The target is a HEPN domain-containing protein from the TACK group of archaea. Its site is a mostly helical surface bordered by loops, and the binder is a nanobody.

Target sequence: MSNTRKIEEKINAIWEKLMQKFPREKESIELLRYYFSEAIRLFEEGSYEMSFLSAYKIIREPTVVDPRQYISDKREGKPSSFSEIRAVLMHSRRRDIQINPKRIRETKTKLPQYTLEVIERAIKFLEKLTLDEYDSH

Starting nanobody: EVQLQESGGGLVQAGGSLRLSCAASGSISSDRTAGWYRQAPGKQREVVAVILSDGSTYYVDSVKGRFTISRDNAKNTVYLQMNSLKPEDTAVYYCNVNDKDYDPHDEWGKGTLVTVSS

Backbone model:
Amino acid sequence: MSNTRKIEEKINAIWEKLMQKFPREKESIELLRYYFSEAIRLFEEGSYEMSFLSAYKIIREPTVVDPRQYISDKREGKPSSFSEIRAVLMHSRRRDIQINPKRIRETKTKLPQYTLEVIERAIKFLEKLTLDEYDSH
Amino acid sequence: EVQLQESGGGLVQAGGSLRLSCAASGSISSDRTAGWYRQAPGKQREVVAVILSDGSTYYVDSVKGRFTISRDNAKNTVYLQMNSLKPEDTAVYYCNVNDKDYDPHDEWGKGTLVTVSS
């Protein structure tokens, strides 16, 4: 249903602004559009893990810029970051993250919520890229 | 630290309505994402509705048009208005505003039981 319609209307304006601001980055902007559209499609299909991972690429993978210099992967007022959520989903062995069946289950239970959060963060990052002050860097 | 308590559950006939409340104690940011989840007997806990910090909402398909999630930040309370209830909505309902999800010692609250009779 229309959970994603407002998101789509908002993001379409952002893509137009990005194409105008970064005219030589067409392919990189098209890659960002692909990651975002896949996140939305996968979310609507109930494939929340893959949706999360697709949206996560927008805020962590370099394309037009290195997003790590512009947006945090921390969740406001939360002890865990989006990169920590990703580590649990990927069963990544990290000394600072305990991974066990309970944590995996709890993470997957909340994944629709986490995915909406990372999609919102991706939108905020893309909006920041349209602002004039980011041209002066 | 935030502590959550769900309330408002009960026995209701199909077609009826209930309003669930999730009161938070302690300091809670109005910018927090919140959700309602449910767990039916013999099934895994599943998401029902999410409200984002900007007020945007998400609903699982089975409850769209019947359930409404809302938030009253002045009262530190999240609500789930459930209308046109069906027997398949029978479950223990849980709210979540706390995000210590990666701590293996994090626990869900006791929830509030909703029973919908046919």

Every structure and binding outcome here is computed rather than measured. Residues are numbered sequentially along each chain, not by an antibody scheme.

At the start, the binder's Val47, Val50, Leu52 and Tyr58 cover a nonpolar patch formed by target Phe43, Pro112 and Leu116. Binder Thr33 and Tyr37 hydrogen-bond to target Glu117 and Gln113, respectively.

The first mutant carries Pro104→Gly in CDR3, where the proline has no lasting contact with the target. With glycine installed, the nanobody is predicted to be a superior binder, and it becomes the working design. Glycine makes no lasting contact either, so contacts do not explain the gain, though a freer backbone might.

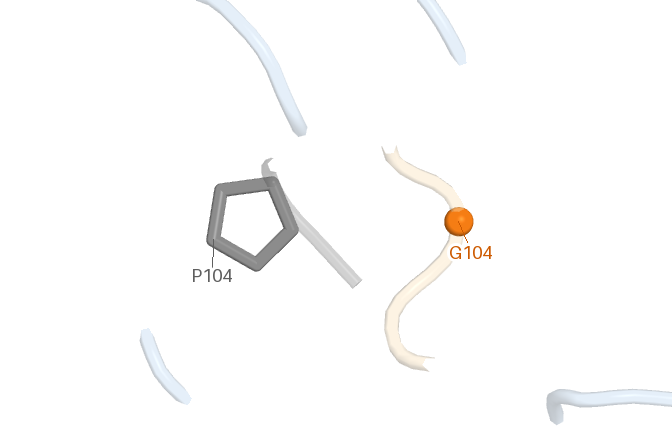
Pro104→Gly, with the old residue in gray overlaid on the new in orange; target residues, blue in other close-ups, are too distant to appear. Only one of the repeated predictions is pictured each time, with dashes for its possible hydrogen bonds; the discussion ignores those that don't recur across predictions.

Next come Tyr58→Trp in CDR2 and Asn98→Arg and Lys100→Gly in CDR3. The tyrosine rests on target Phe43 and Leu116 and hydrogen-bonds to Tyr48, the asparagine lies against target Lys78, and the lysine grazes Pro79. In brief, the prediction is much better, and all three mutations enter the working design.

The pose shifts. Trp58 covers target Phe43, Pro112 and Leu116, while Arg98 forms a salt bridge with target Glu117, lies against Tyr114 and hydrogen-bonds to Ser81. Binder Ser53 and Asp54 gain backbone hydrogen bonds to target Glu120, and Ser53 also bonds to Lys124. A broader ring on a nonpolar patch and a positive charge beside a glutamate both plausibly help.

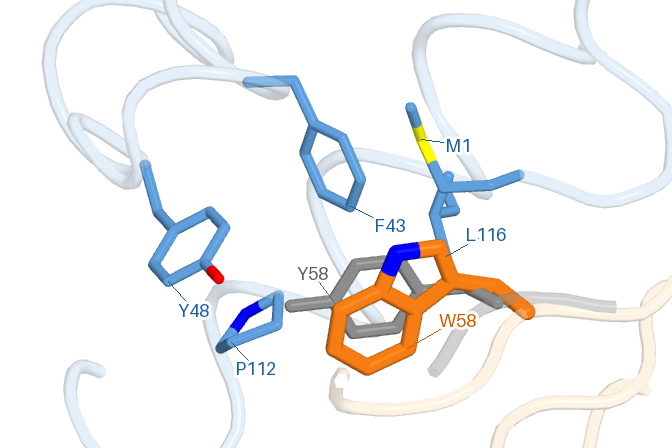
Tyr58→Trp beside target Phe43, Tyr48, Pro112 and Leu116.

Now consider Thr33→Leu, Leu52→Phe and Asn96→Arg, one in each CDR. The threonine touches target Glu117, the leucine spans Leu116, Glu117 and Glu120, and the asparagine brushes Lys110 and Gln113. Predicted binding trails far behind the working design, which stays. No reliable pose emerges, so crowding by three larger side chains is only a guess.

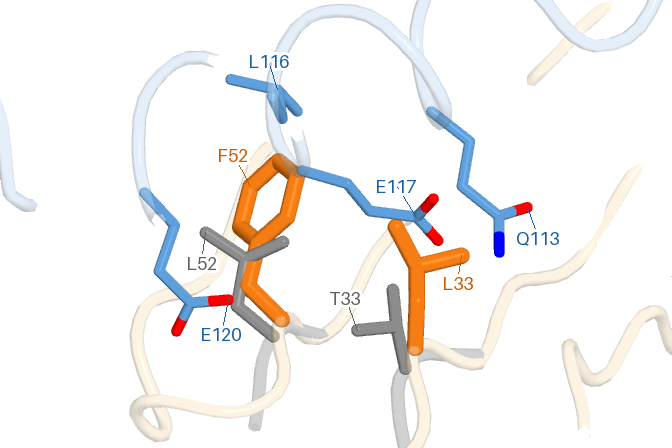
Leu52→Phe and Thr33→Leu overlaid on the earlier pose, near target Leu116, Glu117 and Glu120.

Another mutant combines Arg32→Trp in CDR1, Thr57→Pro in CDR2, and Tyr102→Asn and His105→Ile in CDR3. Arg32 has no stable partner, Thr57 grazes the target's N-terminus, and His105 grazes its Lys110. Tyr102 lies against target Arg75, Lys78 and Pro79, with a backbone hydrogen bond to Ser81. The computed result is improved binding, and all four are carried forward.

Pro57 makes a backbone hydrogen bond to target Asn3, while the other three touch little or nothing. Binder Arg45 leaves target Thr109, and binder Asp54 loses its bond to Glu120. Proline may steady the backbone, but the contacts do not clearly explain the gain.

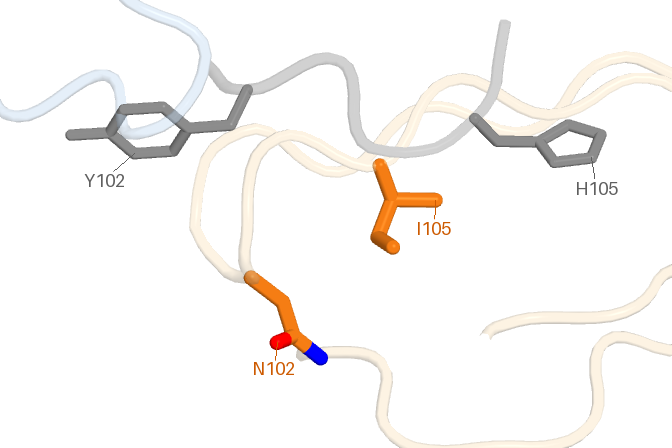
Tyr102→Asn and His105→Ile, with the old binder overlaid on the new pose and no target residue in range.

Asp54→Gly removes a CDR2 carboxylate that pairs with target Lys10 but sits near the like-charged Glu120. With this change, the nanobody is expected to be an equivalent binder, so Asp54 stays. The glycine backbone hydrogen-bonds to Glu120. Losing an attraction and a repulsion together may roughly cancel.

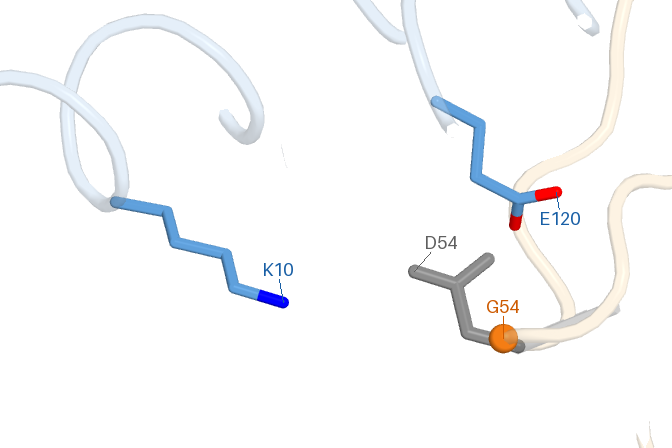
Asp54→Gly with target Lys10 and Glu120.

Pro57→Thr, Trp58→Tyr, Arg98→Asn and Gly100→Lys restore four starting residues. At present, Pro57 bonds to target Asn3, Trp58 covers the nonpolar patch, Arg98 engages target Ser80, Tyr114 and Glu117, and Gly100 pairs backbone to backbone with target Lys74. In a word, the prediction is worse, and the mutant is set aside.

Thr57 only grazes Asn3, Tyr58 regains target Tyr48, and Asn98 hydrogen-bonds to Glu117, which loses touch with binder Leu52. Lys100 takes over the salt bridge to Glu117, near the like-charged target Arg75, but this apparently does not compensate.

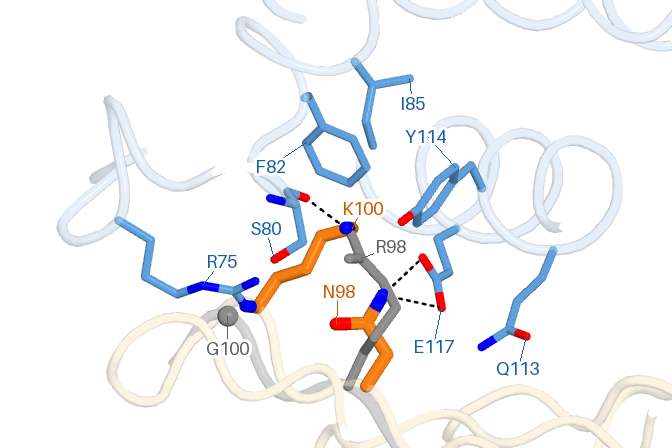
Arg98→Asn and Gly100→Lys among target Arg75, Ser80, Phe82, Tyr114 and Glu117.

Asp54→Ser revisits the aspartate between target Lys10 and Glu120. Modelled binding resembles that of the working design, which is retained. Serine hydrogen-bonds to Glu120 through both backbone and side chain, perhaps just repaying the lost salt bridge.

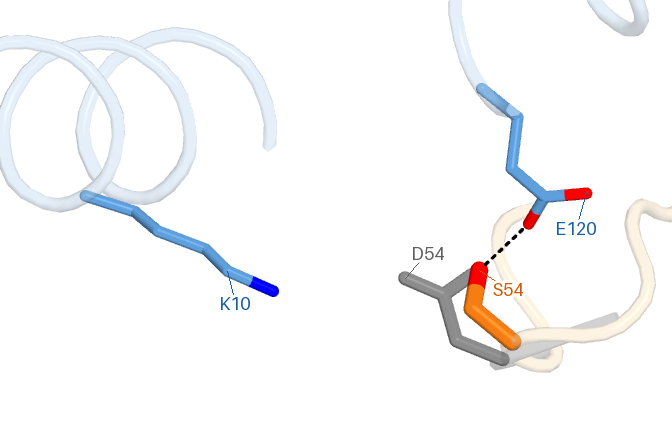
Asp54→Ser with target Lys10 and Glu120.

Take Ser53→His, Pro57→Lys, Trp58→Met and Gly104→Ser together. The serine bonds to target Glu120 and Lys124 and the proline to Asn3, while the tryptophan covers the nonpolar patch and the glycine skims the target loop around Arg75. The calculation gives severely impaired binding, and none is kept. There is no dependable pose, possibly because several CDR2 contacts are disturbed at once.

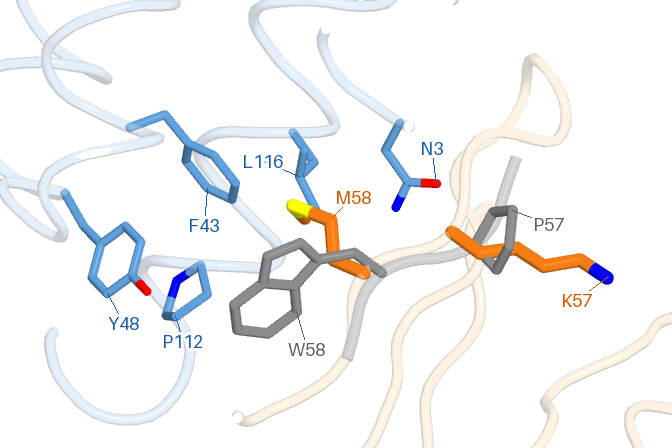
Trp58→Met and Pro57→Lys overlaid on the earlier pose, near target Asn3, Phe43, Pro112 and Leu116.

Thr33→Lys, Asn96→Leu and Arg98→Trp replace polar partners of one target helix: Thr33 and Arg98 hold its Glu117, and Asn96 now hydrogen-bonds to its Gln113. With these installed, the nanobody is predicted to be a far inferior binder, and the working design stands. The mutant cannot be placed reliably. Leucine and tryptophan cannot reproduce the old hydrogen bond and salt bridge, which may contribute.

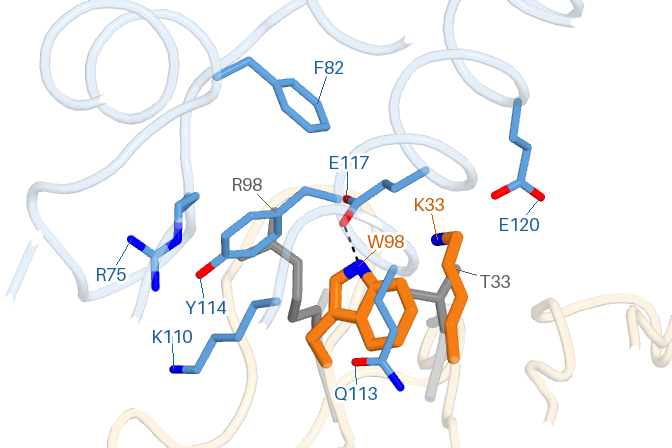
Arg98→Trp and Thr33→Lys near target Gln113, Tyr114 and Glu117.

Trp58→Tyr, Arg98→Asn and Gly100→Gln alter contacts with the target's nonpolar patch, Glu117 and Lys74, respectively. Summed up in a word, the computed outcome is worse, so they are dropped. Tyr58 bonds to target Tyr48, Gln100 rests on target Phe82, and binder Asn96 gains a bond to Lys110. Asn98 offers Glu117 a hydrogen bond in place of a salt bridge, a likely cost, and binder Leu52 again loses that glutamate.

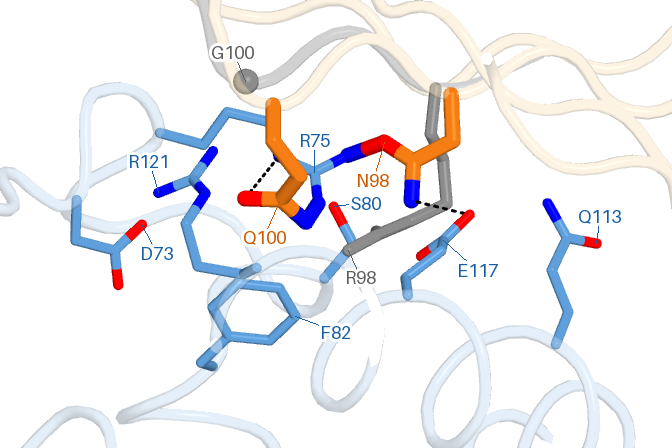
Arg98→Asn and Gly100→Gln near target Ser80, Phe82 and Glu117.

In Val50→Asn, Gly100→Glu and Gly104→Leu, the CDR2 valine sits against target Gln113 and Leu116, and both glycines meet the target loop at Lys74. Predicted binding falls far short of the working design, which is unchanged. No trustworthy pose results. A polar amide beside Leu116 could be costly, as could an added negative charge near the target's glutamates.

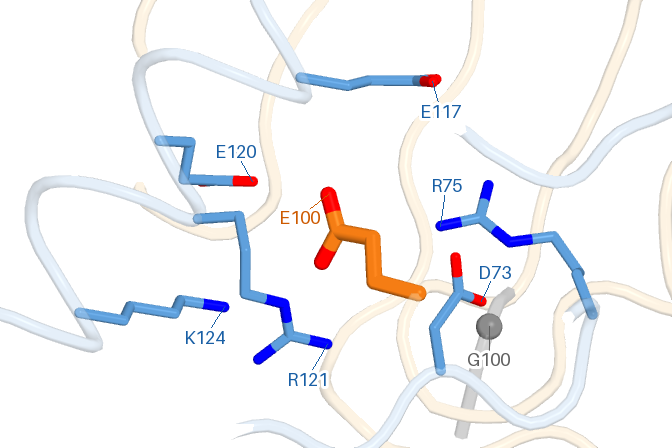
Gly100→Glu overlaid on the earlier pose, near target Asp73, Glu117, Glu120 and Arg121.

Gly100→Tyr changes only the residue that bonds to the backbone of target Lys74. The model reports essentially unaltered binding, and glycine remains. Tyrosine lies against target Phe82, Glu117 and Arg121 and hydrogen-bonds to Glu120, while binder Asp101 settles against Arg121. These contacts may simply offset the lost backbone bond, suggesting that glycine is not essential here.

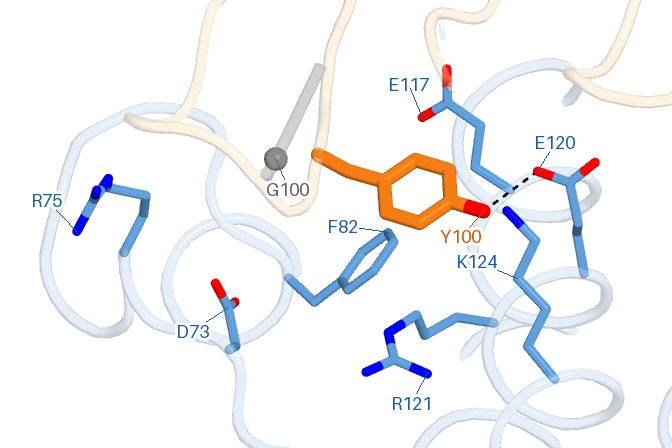
Gly100→Tyr among target Phe82, Glu117, Glu120 and Arg121.

Asp31→Asn neutralizes a CDR1 residue that forms a salt bridge with target Lys124. With asparagine in place, the nanobody is expected to bind about equally well, and Asp31 stays. A hydrogen bond to Lys124 seems an adequate substitute, perhaps helped by new bonds from binder Asp103 to target Ser81.

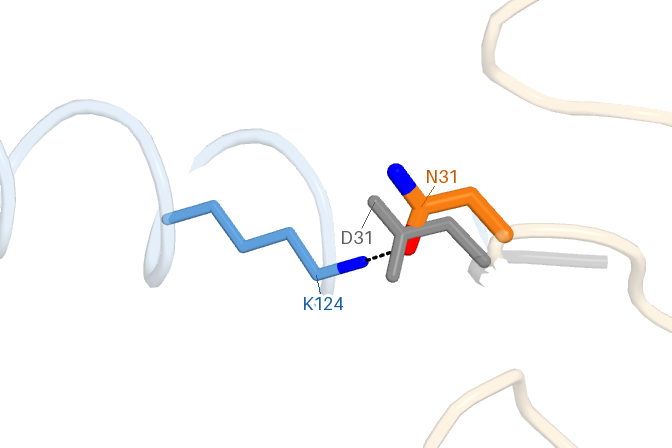
Asp31→Asn beside target Lys124.

Asp31→Tyr, Leu52→Tyr and Gly104→Gln affect that same salt bridge, the leucine spanning target Leu116, Glu117 and Glu120, and a glancing loop contact. In short, the prediction is much worse, and none is adopted. Without a credible pose the cause is uncertain, though an aromatic ring at position 52 may again be too bulky.

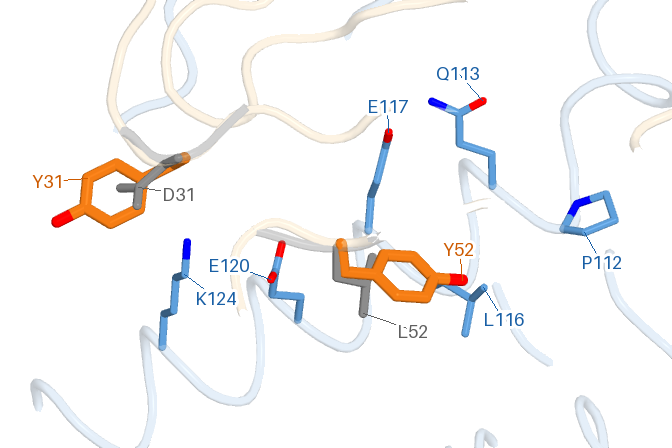
Leu52→Tyr and Asp31→Tyr overlaid on the earlier pose, near target Leu116, Glu120 and Lys124.

Asp31→Asn, Trp58→Tyr, Arg98→Asn and Gly100→Leu change the partners of target Lys124, the nonpolar patch, Glu117 and Lys74. Computed binding trails that of the working design, which is kept. Asn31, Tyr58 and Asn98 hydrogen-bond to target Lys124, Tyr48 and Glu117, respectively, while Leu100 touches Glu117 and bonds through its backbone to target Arg121. Restoring Tyr58 and Asn98 has now fared worse alongside lysine, glutamine or leucine at position 100, which implicates the pair without separating its members.

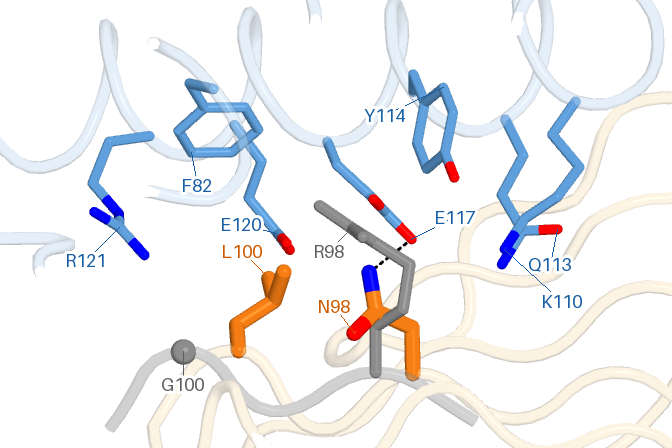
Arg98→Asn and Gly100→Leu near target Tyr114, Glu117 and Arg121.

Thr33→His comes with three CDR2 mutations, Val50→Met, Trp58→Ile and Tyr59→Val. The threonine bonds to target Glu117, the valine and tryptophan share Leu116, and the tyrosine grazes Met1. The model gives greatly impaired binding, so the working design stays. No reliable pose is found; reshaping so much of the central surface may spoil the fit.

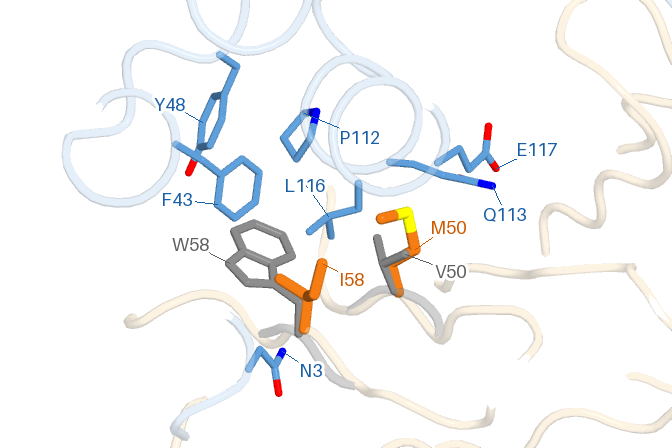
Trp58→Ile and Val50→Met overlaid on the earlier pose, near target Phe43, Pro112, Gln113 and Leu116.

The best design overall is therefore the fourth mutant, carrying Arg32→Trp, Thr57→Pro, Tyr58→Trp, Asn98→Arg, Lys100→Gly, Tyr102→Asn, Pro104→Gly and His105→Ile. It is predicted to bind far better than the start, with a confidently modelled interface.

Final nanobody: EVQLQESGGGLVQAGGSLRLSCAASGSISSDWTAGWYRQAPGKQREVVAVILSDGSPWYVDSVKGRFTISRDNAKNTVYLQMNSLKPEDTAVYYCNVRDGDNDGIDEWGKGTLVTVSS

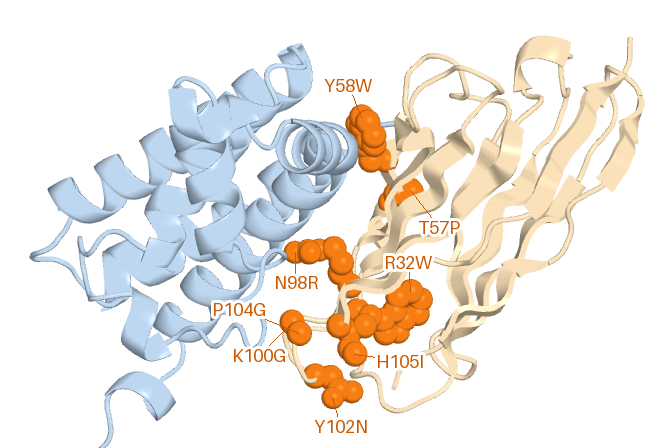
The final complex, with the target pale blue, the binder pale orange and side chains that differ from the start as orange spheres.

The predictions favor a binder that covers the target's Phe43, Pro112 and Leu116 with nonpolar side chains and supplies polar partners for the helix alongside. That means a broad aromatic at binder position 58 together with arginine at 98, reaching target Glu117. Around them, the favored design keeps aliphatic Val47, Val50 and Leu52, small hydroxyl-bearing Thr33 and Ser53 for target Glu117 and Glu120, and Tyr37 and Asn96 for target Gln113. At the rim, binder Asp31, Asp54, Asp101 and Asp106 meet positive charges.

There is predicted latitude for asparagine at binder position 31, glycine or serine at 54, and tyrosine at 100, while glycine is preferred to proline at 104. The predictions discourage giving up Trp58 and Arg98 together. They also caution against enlarging residues 33, 52, 53 or 96 and replacing Val50, although those warnings rest entirely on mutants with several changes at once.